Redesigning a nanobody against peptide deformylase

The target is peptide deformylase from an unclassified member of the Elusimicrobiota.

Target sequence: MSLLPIVKMGEPVLRKKTVPVTAFDEALRQILEDMFQTMYAAPGVGLAANQVGLTGRFAVIDVHSEGKRRPMAIINPVIESRSGKIIEEEGCLSIPGFAARIKRSARVRVRAIDQNGLPVVIEGEGLLARCLQHEIDHLNGVFYIDHLSLLQRLRIKREIARRKKSKLF

Starting nanobody, numbered sequentially along the chain: QLQLVESGGGLVQAGGSMRLSCAASGSVDTYAAGWHRQAPGKQRELVAAIFDGRTFYDDSVKGRFTISRDNTKNTVYLQMNSLKVEDTAVYYCARPDPAAFNAAYWGQGTQVTVSS

The predicted pose of the binder on its target:
């Protein structure tokens, strides 16, 4: 078990669309476990492969509701349907120190492959729905700040540049 | 508003021990917490984390530092044994932000200075 470095906004890998996974083997399961440990230590509830410099189309999520954790891996995920609206604050492990209110679908249906190579359908609501959309965005090279107005996005990018000069990013 | 307050830092001789505390002043997610440190001129780095009863340690502190928590007091601890001069840093605790997923609250930090 090892912690993977989380790449920060500005690194090219974060903007590249991920490549579908075709091999569901022990090497993949080890990578997923390392991603879970990295996510937990950060701390966070979702982490996409390109946030740790990998190019495969997969992510790990562990949200909780009423004190219960629900860890899951989503490999080659596709959002089949979405409905409703929810607006809540989001952060990102690749954009530390920032958060913004982001509109998401309140409910999503996601088809994916799990860590054992088996098909899974995930019906997400609330936090899980938001997290699924957030992580699938990453797999498509999209940050949550891309959903903000141009002015808000430029303010964040300017502050990130300032913090990098002070080694606070 | 959630506030995290680190305490327990100070001056200690190499080979000594110290316990840091991080108290939360509001409702927090009891599932995860972490300690980070920043030495002068360096990037902030993870030291130790706890998540759902699991613990994680940087290799440089493994076997010497222990993270623990007391959820009844909303407090997370870092027990530091066999301290080395290279452990000198400002130590920060972090807890998940319950209002903004994948964001964290950070404390203001407590200075730990290890003298030879």
């Amino acid at each position: 078990m090892s912690l993977l470095p989380i790449v920060k906004m500005g690194e090219p890998v974060l903007r590249k669309k991920t490549v579908p996974v075709t091999a569901f083997d022990e090497a993949l399961r080890q990578i997923l476990e390392d991603m879970f440990q990295t996510m937990y230590a950060a701390p966070g509830v979702g982490l996409a492969a390109n946030q740790v410099g990998l190019t495969g189309r997969f992510a790990v999520i562990d949200v909780h509701s009423e004190g219960k954790r629900r860890p899951m891996a989503i490999i080659n995920p596709v959002i089949e349907s979405r409905s409703g609206k929810i607006i809540e604050e989001e952060g990102c492990l690749s954009i530390p120190g920032f958060a913004a209110r982001i509109k998401r679908s309140a409910r999503v249906r996601v088809r994916a492959i799990d860590q054992n190579g088996l098909p899974v359908v995930i019906e997400g609501e609330g936090l899980l729905a938001r997290c699924l959309q957030h992580e699938i965005d990453h797999l498509n090279g999209v940050f949550y700040i891309d959903h903000l107005s141009l002015l808000q996005r430029l303010r964040i990018k300017r502050e990130i540049a300032r913090r990098k000069k002070s080694k606070l990013f | 508003q959630l506030q995290l307050v680190e305490s327990g830092g100070g001056l200690v001789q190499a080979g000594g021990s110290m316990r840091l505390s991080c108290a939360a002043s509001g409702s927090v997610d009891t599932y995860a917490a972490g300690w980070h440190r920043q030495a002068p001129g360096k990037q902030r780095e993870l030291v130790a984390a706890i998540f759902d009863g699991r613990t994680f340690y940087d290799d440089s502190v493994k076997g010497r530092f222990t993270i623990s928590r007391d959820n009844t007091k909303n407090t997370v601890y870092l027990q530091m044994n066999s301290l080395k001069v290279e452990d000198t840093a400002v130590y920060y605790c972090a807890r998940p932000d319950p209002a903004a997923f994948n964001a964290a609250y950070w404390g203001q930090g407590t200075q730990v200075t290890v003298s030879s």

Every structure and outcome here comes from computation, with nothing measured at the bench.

1. The first round pairs F101S with N102S in the binder's CDR3 loop. Phe101 sits among the target's Val45, Glu90, Leu127, Arg130, Cys131 and His134, while Asn102 hydrogen-bonds to the target backbone at Val45 and Gly46. Does this version bind better than the starting design? No, predicted binding declines. Ser101 touches only Glu90, Ser102 bonds to the target's Leu93 and Glu135, and the nanobody shifts position. Two small side chains probably leave this pocket underfilled. The starting sequence remains the working design.

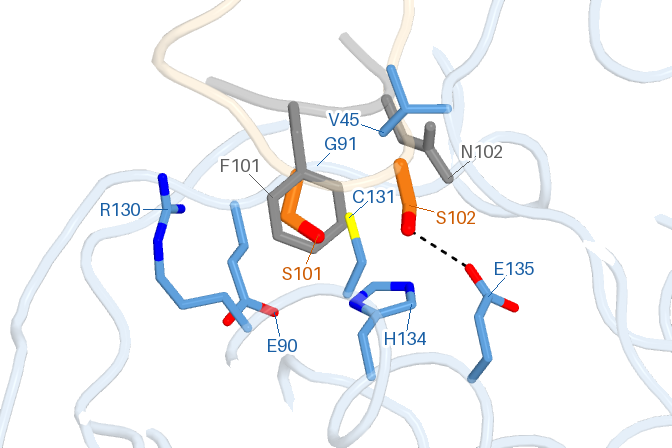
F101S and N102S near target Val45, Glu90, His134 and Glu135, with old side chains in gray, new ones in orange and target residues in blue. In every panel, a dashed line is a polar contact in that particular model; the discussion ignores those that don't recur across predictions.

2. Next come D29L, F56S and F101L. The binder's Asp29, in CDR1, has no lasting contact, Phe56 in CDR2 lies against target Met1, Gln37, Tyr40 and Ala41, and Phe101 occupies the pocket. Is there a binding penalty? Yes, a large one is predicted. The variant cannot be placed reliably on the target, so its contacts are unknown. Removing aromatic rings from two patches at once may cost too much packing.

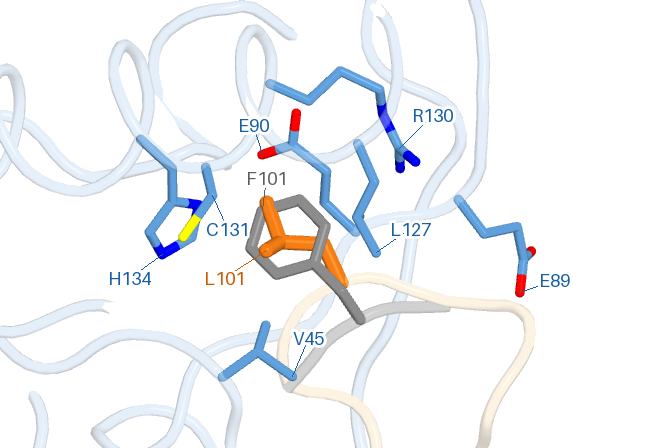
F101L among target residues including Val45, Leu127, Cys131 and His134.

3. This round combines F101I with A104P, replacing the pocket phenylalanine and a CDR3 alanine that only grazes target Pro43. Is the variant an improvement? Yes, predicted binding improves, and this becomes the working design. Ile101 packs against the target's Glu90, Arg130, Cys131 and His134, keeps a backbone hydrogen bond to Gly91 and adds one to Glu89. Pro104 rests on Pro43, and the backbone of binder Ala99 now bonds to target Arg130. A branched hydrophobic residue and a rigid proline may seat the loop better, though their contributions cannot be separated.

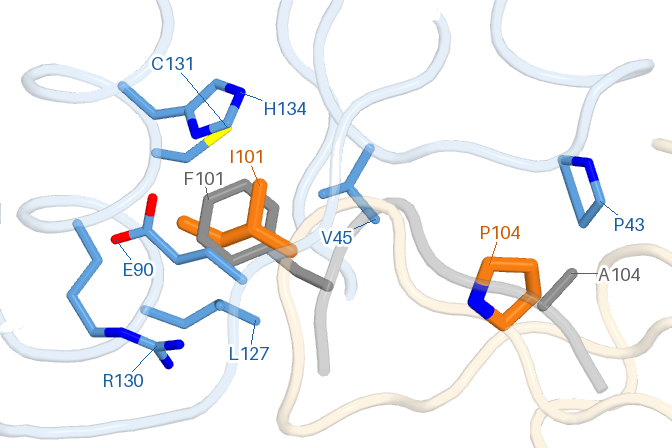
F101I and A104P with target Pro43, Glu90, Arg130, Cys131 and His134.

4. A32P changes a CDR1 alanine that brushes the target's Tyr40 and Pro43. Is it likely to reinforce the interaction? Yes, the modelled interaction is stronger, and Pro32 joins the working design. The proline packs against Tyr40, and binder Ala94 gains contact with Pro43. Its ring probably offers the tyrosine more nonpolar surface while steadying CDR1.

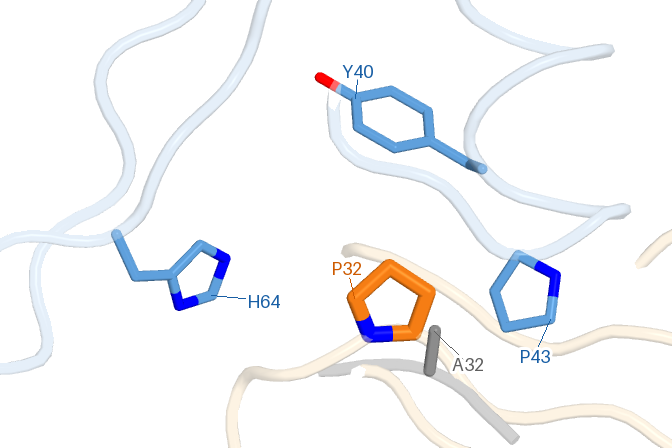
A32P beside target Tyr40, Pro43 and His64.

5. N102T, A103K and P104I rewrite a stretch of CDR3. Asn102 bonds to the backbone of target Val45 and Gly46, Ala103 skims target Gly91 and Ala99, and Pro104 lies on target Pro43. Is the set beneficial, detrimental or neutral? Strongly detrimental, by prediction. Thr102 touches target Gly91, Cys92 and Leu93 but lacks the asparagine's hydrogen bonds. Lys103 forms a salt bridge with target Glu89 and Ile104 stays on Pro43, while the binder's Ala94, Ala99 and Ala100 lose contacts. The new charge pair apparently cannot make up for a less well anchored loop.

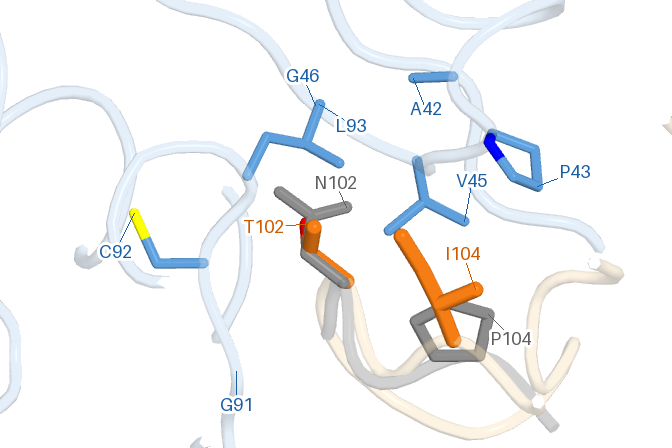
N102T and P104I with target Pro43, Val45, Gly46, Cys92 and Leu93.

6. T30V and A103G alter two peripheral binder residues: Thr30 in CDR1 has no steady partner, and Ala103 only just reaches the target. Is the pair deleterious? Yes, binding is predicted to weaken. The backbone of Val30 bonds to target His64 and binder Asn102 gains a bond to target Glu135, but Gly103 makes no stable contact and binder Ile101 loses its backbone bond to target Glu89. Glycine's flexibility may loosen the loop beside the pocket.

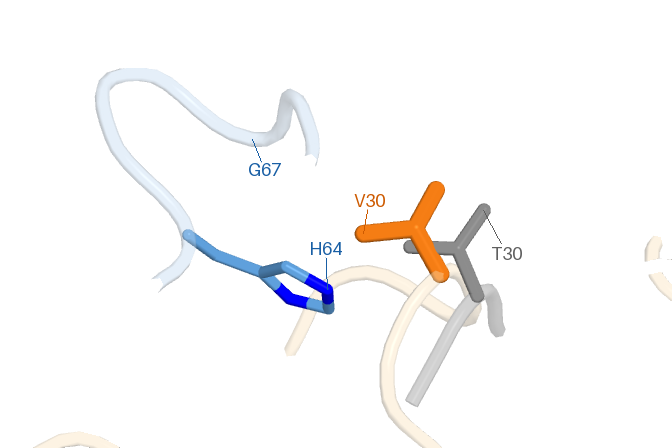
T30V near target His64 and Gly67.

7. P96G replaces a CDR3 proline that leans on target Pro43. Does it bind better than the working design? No, computed binding declines. Gly96 hardly reaches Pro43, and binder Ala94 loses its contact there too. This lone substitution suggests that the proline ring matters, probably both as a packing surface and as a brace for the loop.

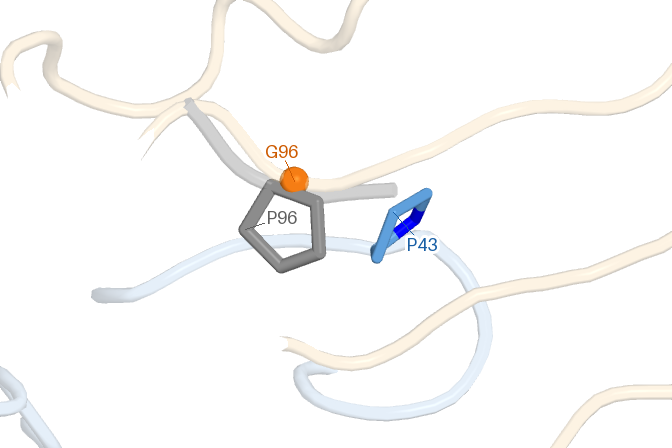
P96G next to target Pro43.

8. A94M and P96W enlarge two binder residues that touch target Pro43, while I101D puts an acid in place of the pocket isoleucine. Do they carry a penalty? Yes, the predicted penalty is severe. No trustworthy bound arrangement emerges, so contacts cannot explain it. Crowding around Pro43 and burying a negative charge near the target's Glu90 and Glu135 are both plausible causes.

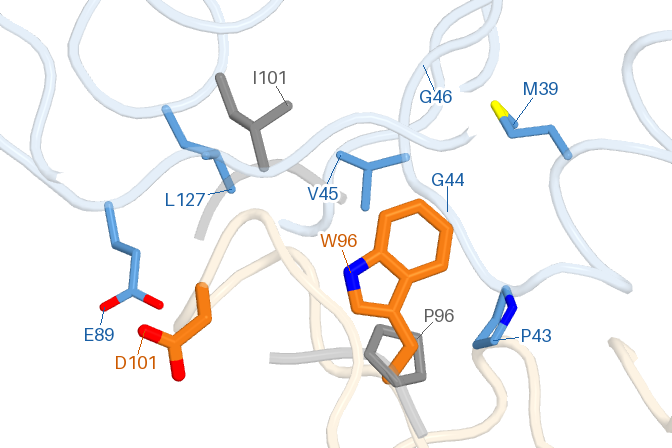
I101D and P96W laid onto the working design's pose, with target Pro43, Val45, Glu89 and Leu127.

9. This round brings T30N, P32N and R95L. In the binder, Thr30 has no regular contact, Pro32 packs against target Tyr40, and Arg95 in CDR3 grazes target Pro43. Is this an improvement? No, it is a predicted regression. All the new side chains make only glancing contact with the target: Asn30 with His64, Asn32 with Tyr40 and Pro43, and Leu95 with Pro43. Giving up the proline that helped in round 4 is the simplest explanation, though the other substitutions may contribute.

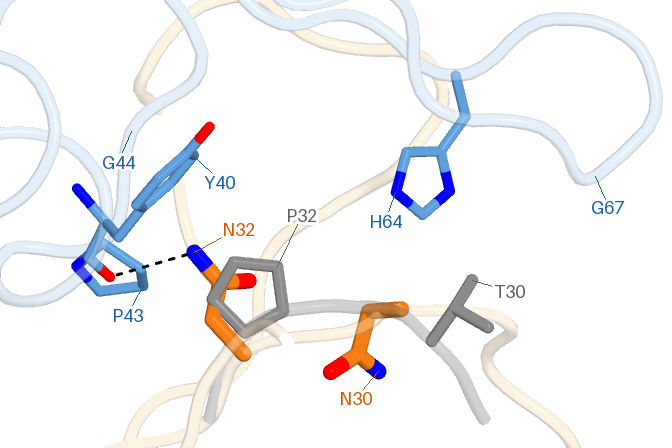
P32N and T30N near target Tyr40, Pro43 and His64.

10. A49L changes a CDR2 alanine resting on target Ala41, and I101R changes the isoleucine in the pocket. Are they likely to reinforce the interaction? No, they are expected to undermine it badly. Leu49 reaches target Tyr40 as well as Ala41, and Arg101 forms a salt bridge with target Glu135. However, the backbone bond from position 101 to target Glu89 disappears, and the binder's Phe51, Ala100 and Asn102 each lose some packing. The larger side chains may push their neighbours out of place.

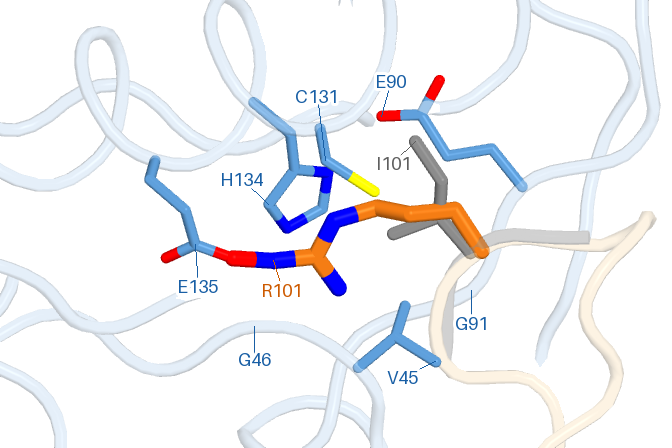
I101R among target Glu90, Gly91, Cys131, His134 and Glu135.

11. F51M and F56M replace two CDR2 rings. In the working design, Phe51 covers the target's Gln37, Tyr40 and Ala41, and Phe56 now lies against target Leu3. Would you call the pair beneficial, detrimental or neutral? The prediction is detrimental, by a wide margin. Met51 keeps Tyr40 but trades Gln37 and Ala41 for target Arg69, which binder Asp52 no longer touches. Met56 contacts Leu3 and Gln37. Flexible methionine may be a poor stand-in for a flat ring against this target helix.

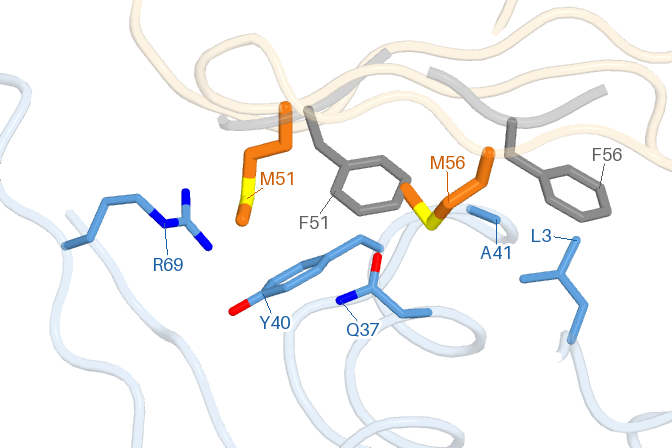
F51M and F56M with target Leu3, Gln37, Tyr40, Ala41 and Arg69.

12. F51Y and F56V revisit the same rings, on the target helix and Leu3, while A99E changes a CDR3 residue whose backbone bonds to target Arg130. Is this combination deleterious? No, it is predicted to be advantageous, and all three substitutions enter the working design. Tyr51 packs against target Gln37 and Tyr40 and hydrogen-bonds to Gln37. Val56 still touches Leu3, and the binder's framework His36 gains a bond to the backbone of target Ala41. Glu99 keeps the backbone bond to Arg130, with no salt bridge seen. Retaining a ring at 51 while adding a polar group is a plausible source of the gain, but it is not tested alone.

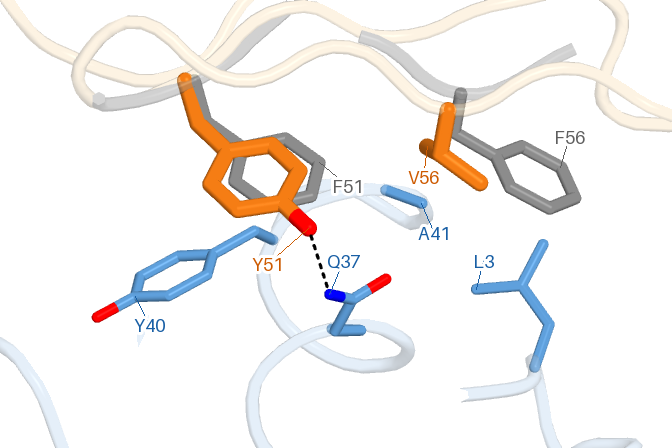
F51Y and F56V with target Leu3, Gln37, Tyr40 and Ala41.

13. P98L and P104N exchange two CDR3 prolines. Pro98 lightly touches target Leu127, and Pro104 sits on target Pro43. Does this version improve on the working design? No, predicted binding falls sharply. Leu98 packs against target His64, Asn104 keeps the Pro43 contact and bonds to its backbone, and binder Arg54 forms a salt bridge with target Glu33. These contacts do not explain the decline, which may reflect a floppier loop.

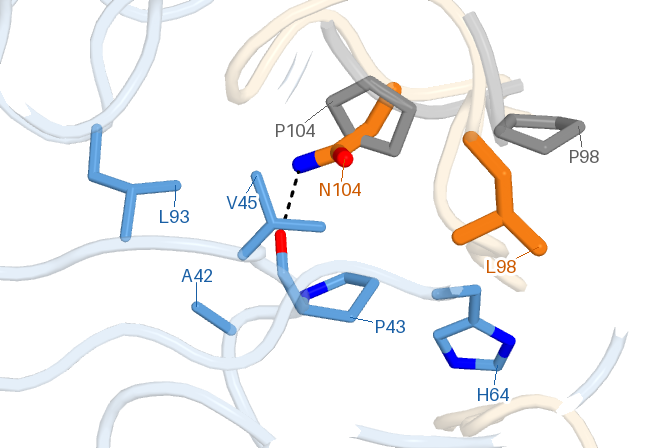
P104N and P98L near target Ala42, Pro43, His64 and Leu93.

14. V56F, E99A and P104A restore three of the binder's starting residues. At present Val56 touches target Leu3, Glu99 bonds through its backbone to target Arg130, and Pro104 meets target Pro43. Is there any penalty? Yes, a heavy one is computed. Phe56 and Ala104 keep the same partners, and the salt bridge from binder Arg54 to target Glu33 appears again. However, Ala99 loses the Arg130 bond, and binder His36 loses a bond to target Ala42. Reduced loop rigidity is again a possible cause, although the substitutions are not separated.

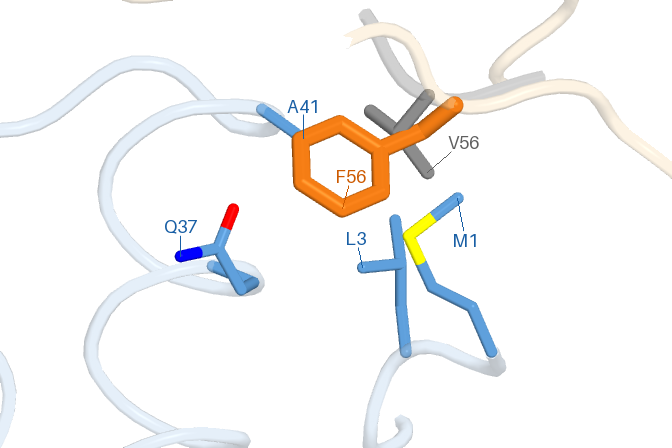
V56F beside target Met1, Leu3, Gln37 and Ala41.

15. I101Q and N102S return to the pocket, where the binder's Ile101 makes backbone bonds with target Glu89 and Gly91, and Asn102 bonds to target Val45 and Gly46. Does the variant represent an improvement? No, it is a large predicted regression. Gln101 hydrogen-bonds to target His134 and Glu135, and Ser102 also bonds to Glu135. The bonds to Glu89, Val45 and Gly46 vanish, as does the one from binder Tyr51 to target Gln37. New polar contacts in the pocket seem a poor exchange for the hold on the target's backbone.

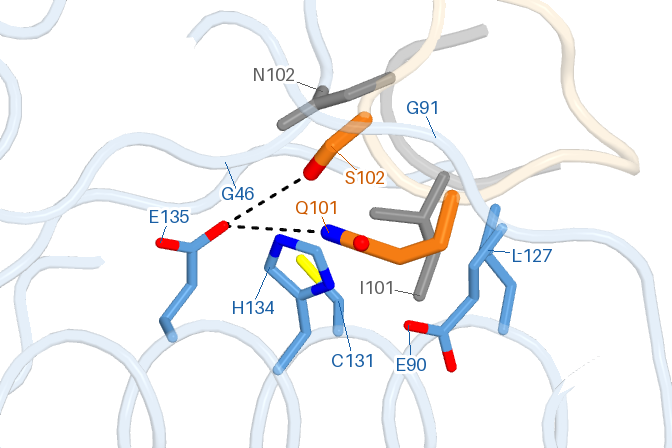
I101Q and N102S with target Gly46, Gly91, His134 and Glu135.

16. Y31N, R95T and A100W span CDR1 and CDR3. Tyr31 packs against target His64, Arg95 brushes target Pro43, and Ala100 rests on target Glu89. Is the interaction likely to be reinforced? No, it is predicted to weaken. Asn31 only skims the target's His64 and Arg69, Thr95 remains marginal, and Trp100 finds no partner beyond Glu89. Binder Ile101 loses its bond to Glu89, and binder His36 its bond to target Ala42. Lost tyrosine packing and extra bulk beside the pocket may both play a part.

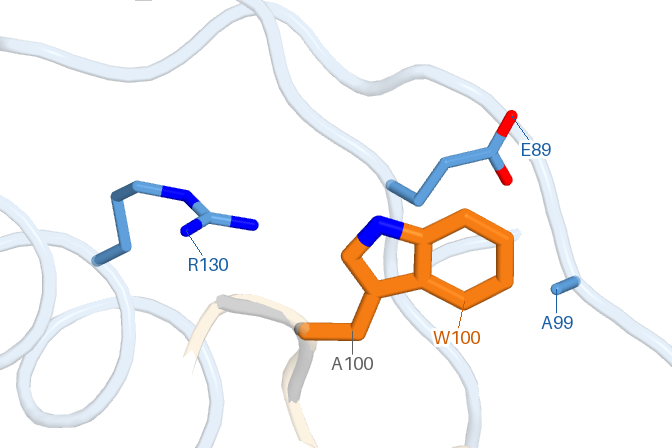
A100W near target Glu89, Ala99 and Arg130.

The best design overall is the one from round 12. It carries A32P, F51Y, F56V, A99E, F101I and A104P, and its predicted binding is far better than that of the starting nanobody.

Final sequence: QLQLVESGGGLVQAGGSMRLSCAASGSVDTYPAGWHRQAPGKQRELVAAIYDGRTVYDDSVKGRFTISRDNTKNTVYLQMNSLKVEDTAVYYCARPDPEAINAPYWGQGTQVTVSS

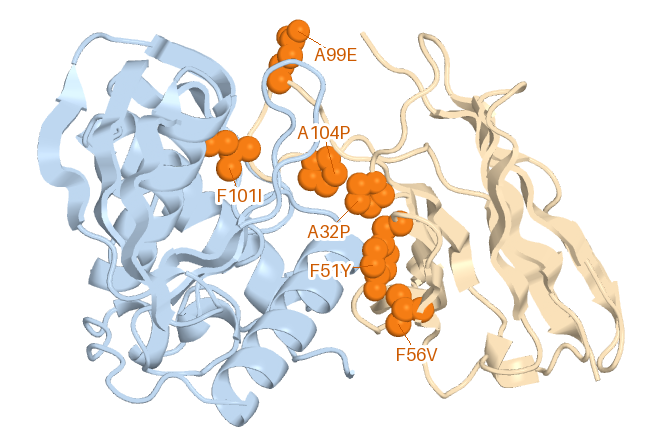
The whole final complex, with the target in pale blue, the binder in pale orange and side chains that differ from the start as orange spheres.

The predictions favor a binder that anchors CDR3 in the pocket lined by the target's Glu90, Arg130, Cys131 and His134. At binder position 101 they prefer a hydrophobic side chain, with isoleucine in the best design and its backbone bonded to target Glu89 and Gly91. At 102 they prefer asparagine, which reaches the backbone of target Val45 and Gly46. Around this anchor they favor compact, rigid binder residues: Ala94, Pro96 and Pro104 against target Pro43, and Pro32 against target Tyr40. The evidence is cleanest for Pro32 and Pro96, where single substitutions isolate the effect.

On the target helix from Gln37 to Ala42, the favored binder has a small Ala49, an aromatic Tyr51 that can also hydrogen-bond, and framework support from His36 and Leu46. At the edges, its Val56 meets target Leu3, Tyr31 meets target His64, and framework Gln43 bonds to target Phe169.

The predictions go against designs that put polar or charged residues at binder position 101, replace Asn102, remove the loop prolines or add bulk at 49, 94, 96 or 100, though most of these changes are tried only in combination. They also caution against chasing a new salt bridge or hydrogen bond at the expense of existing packing and backbone bonds.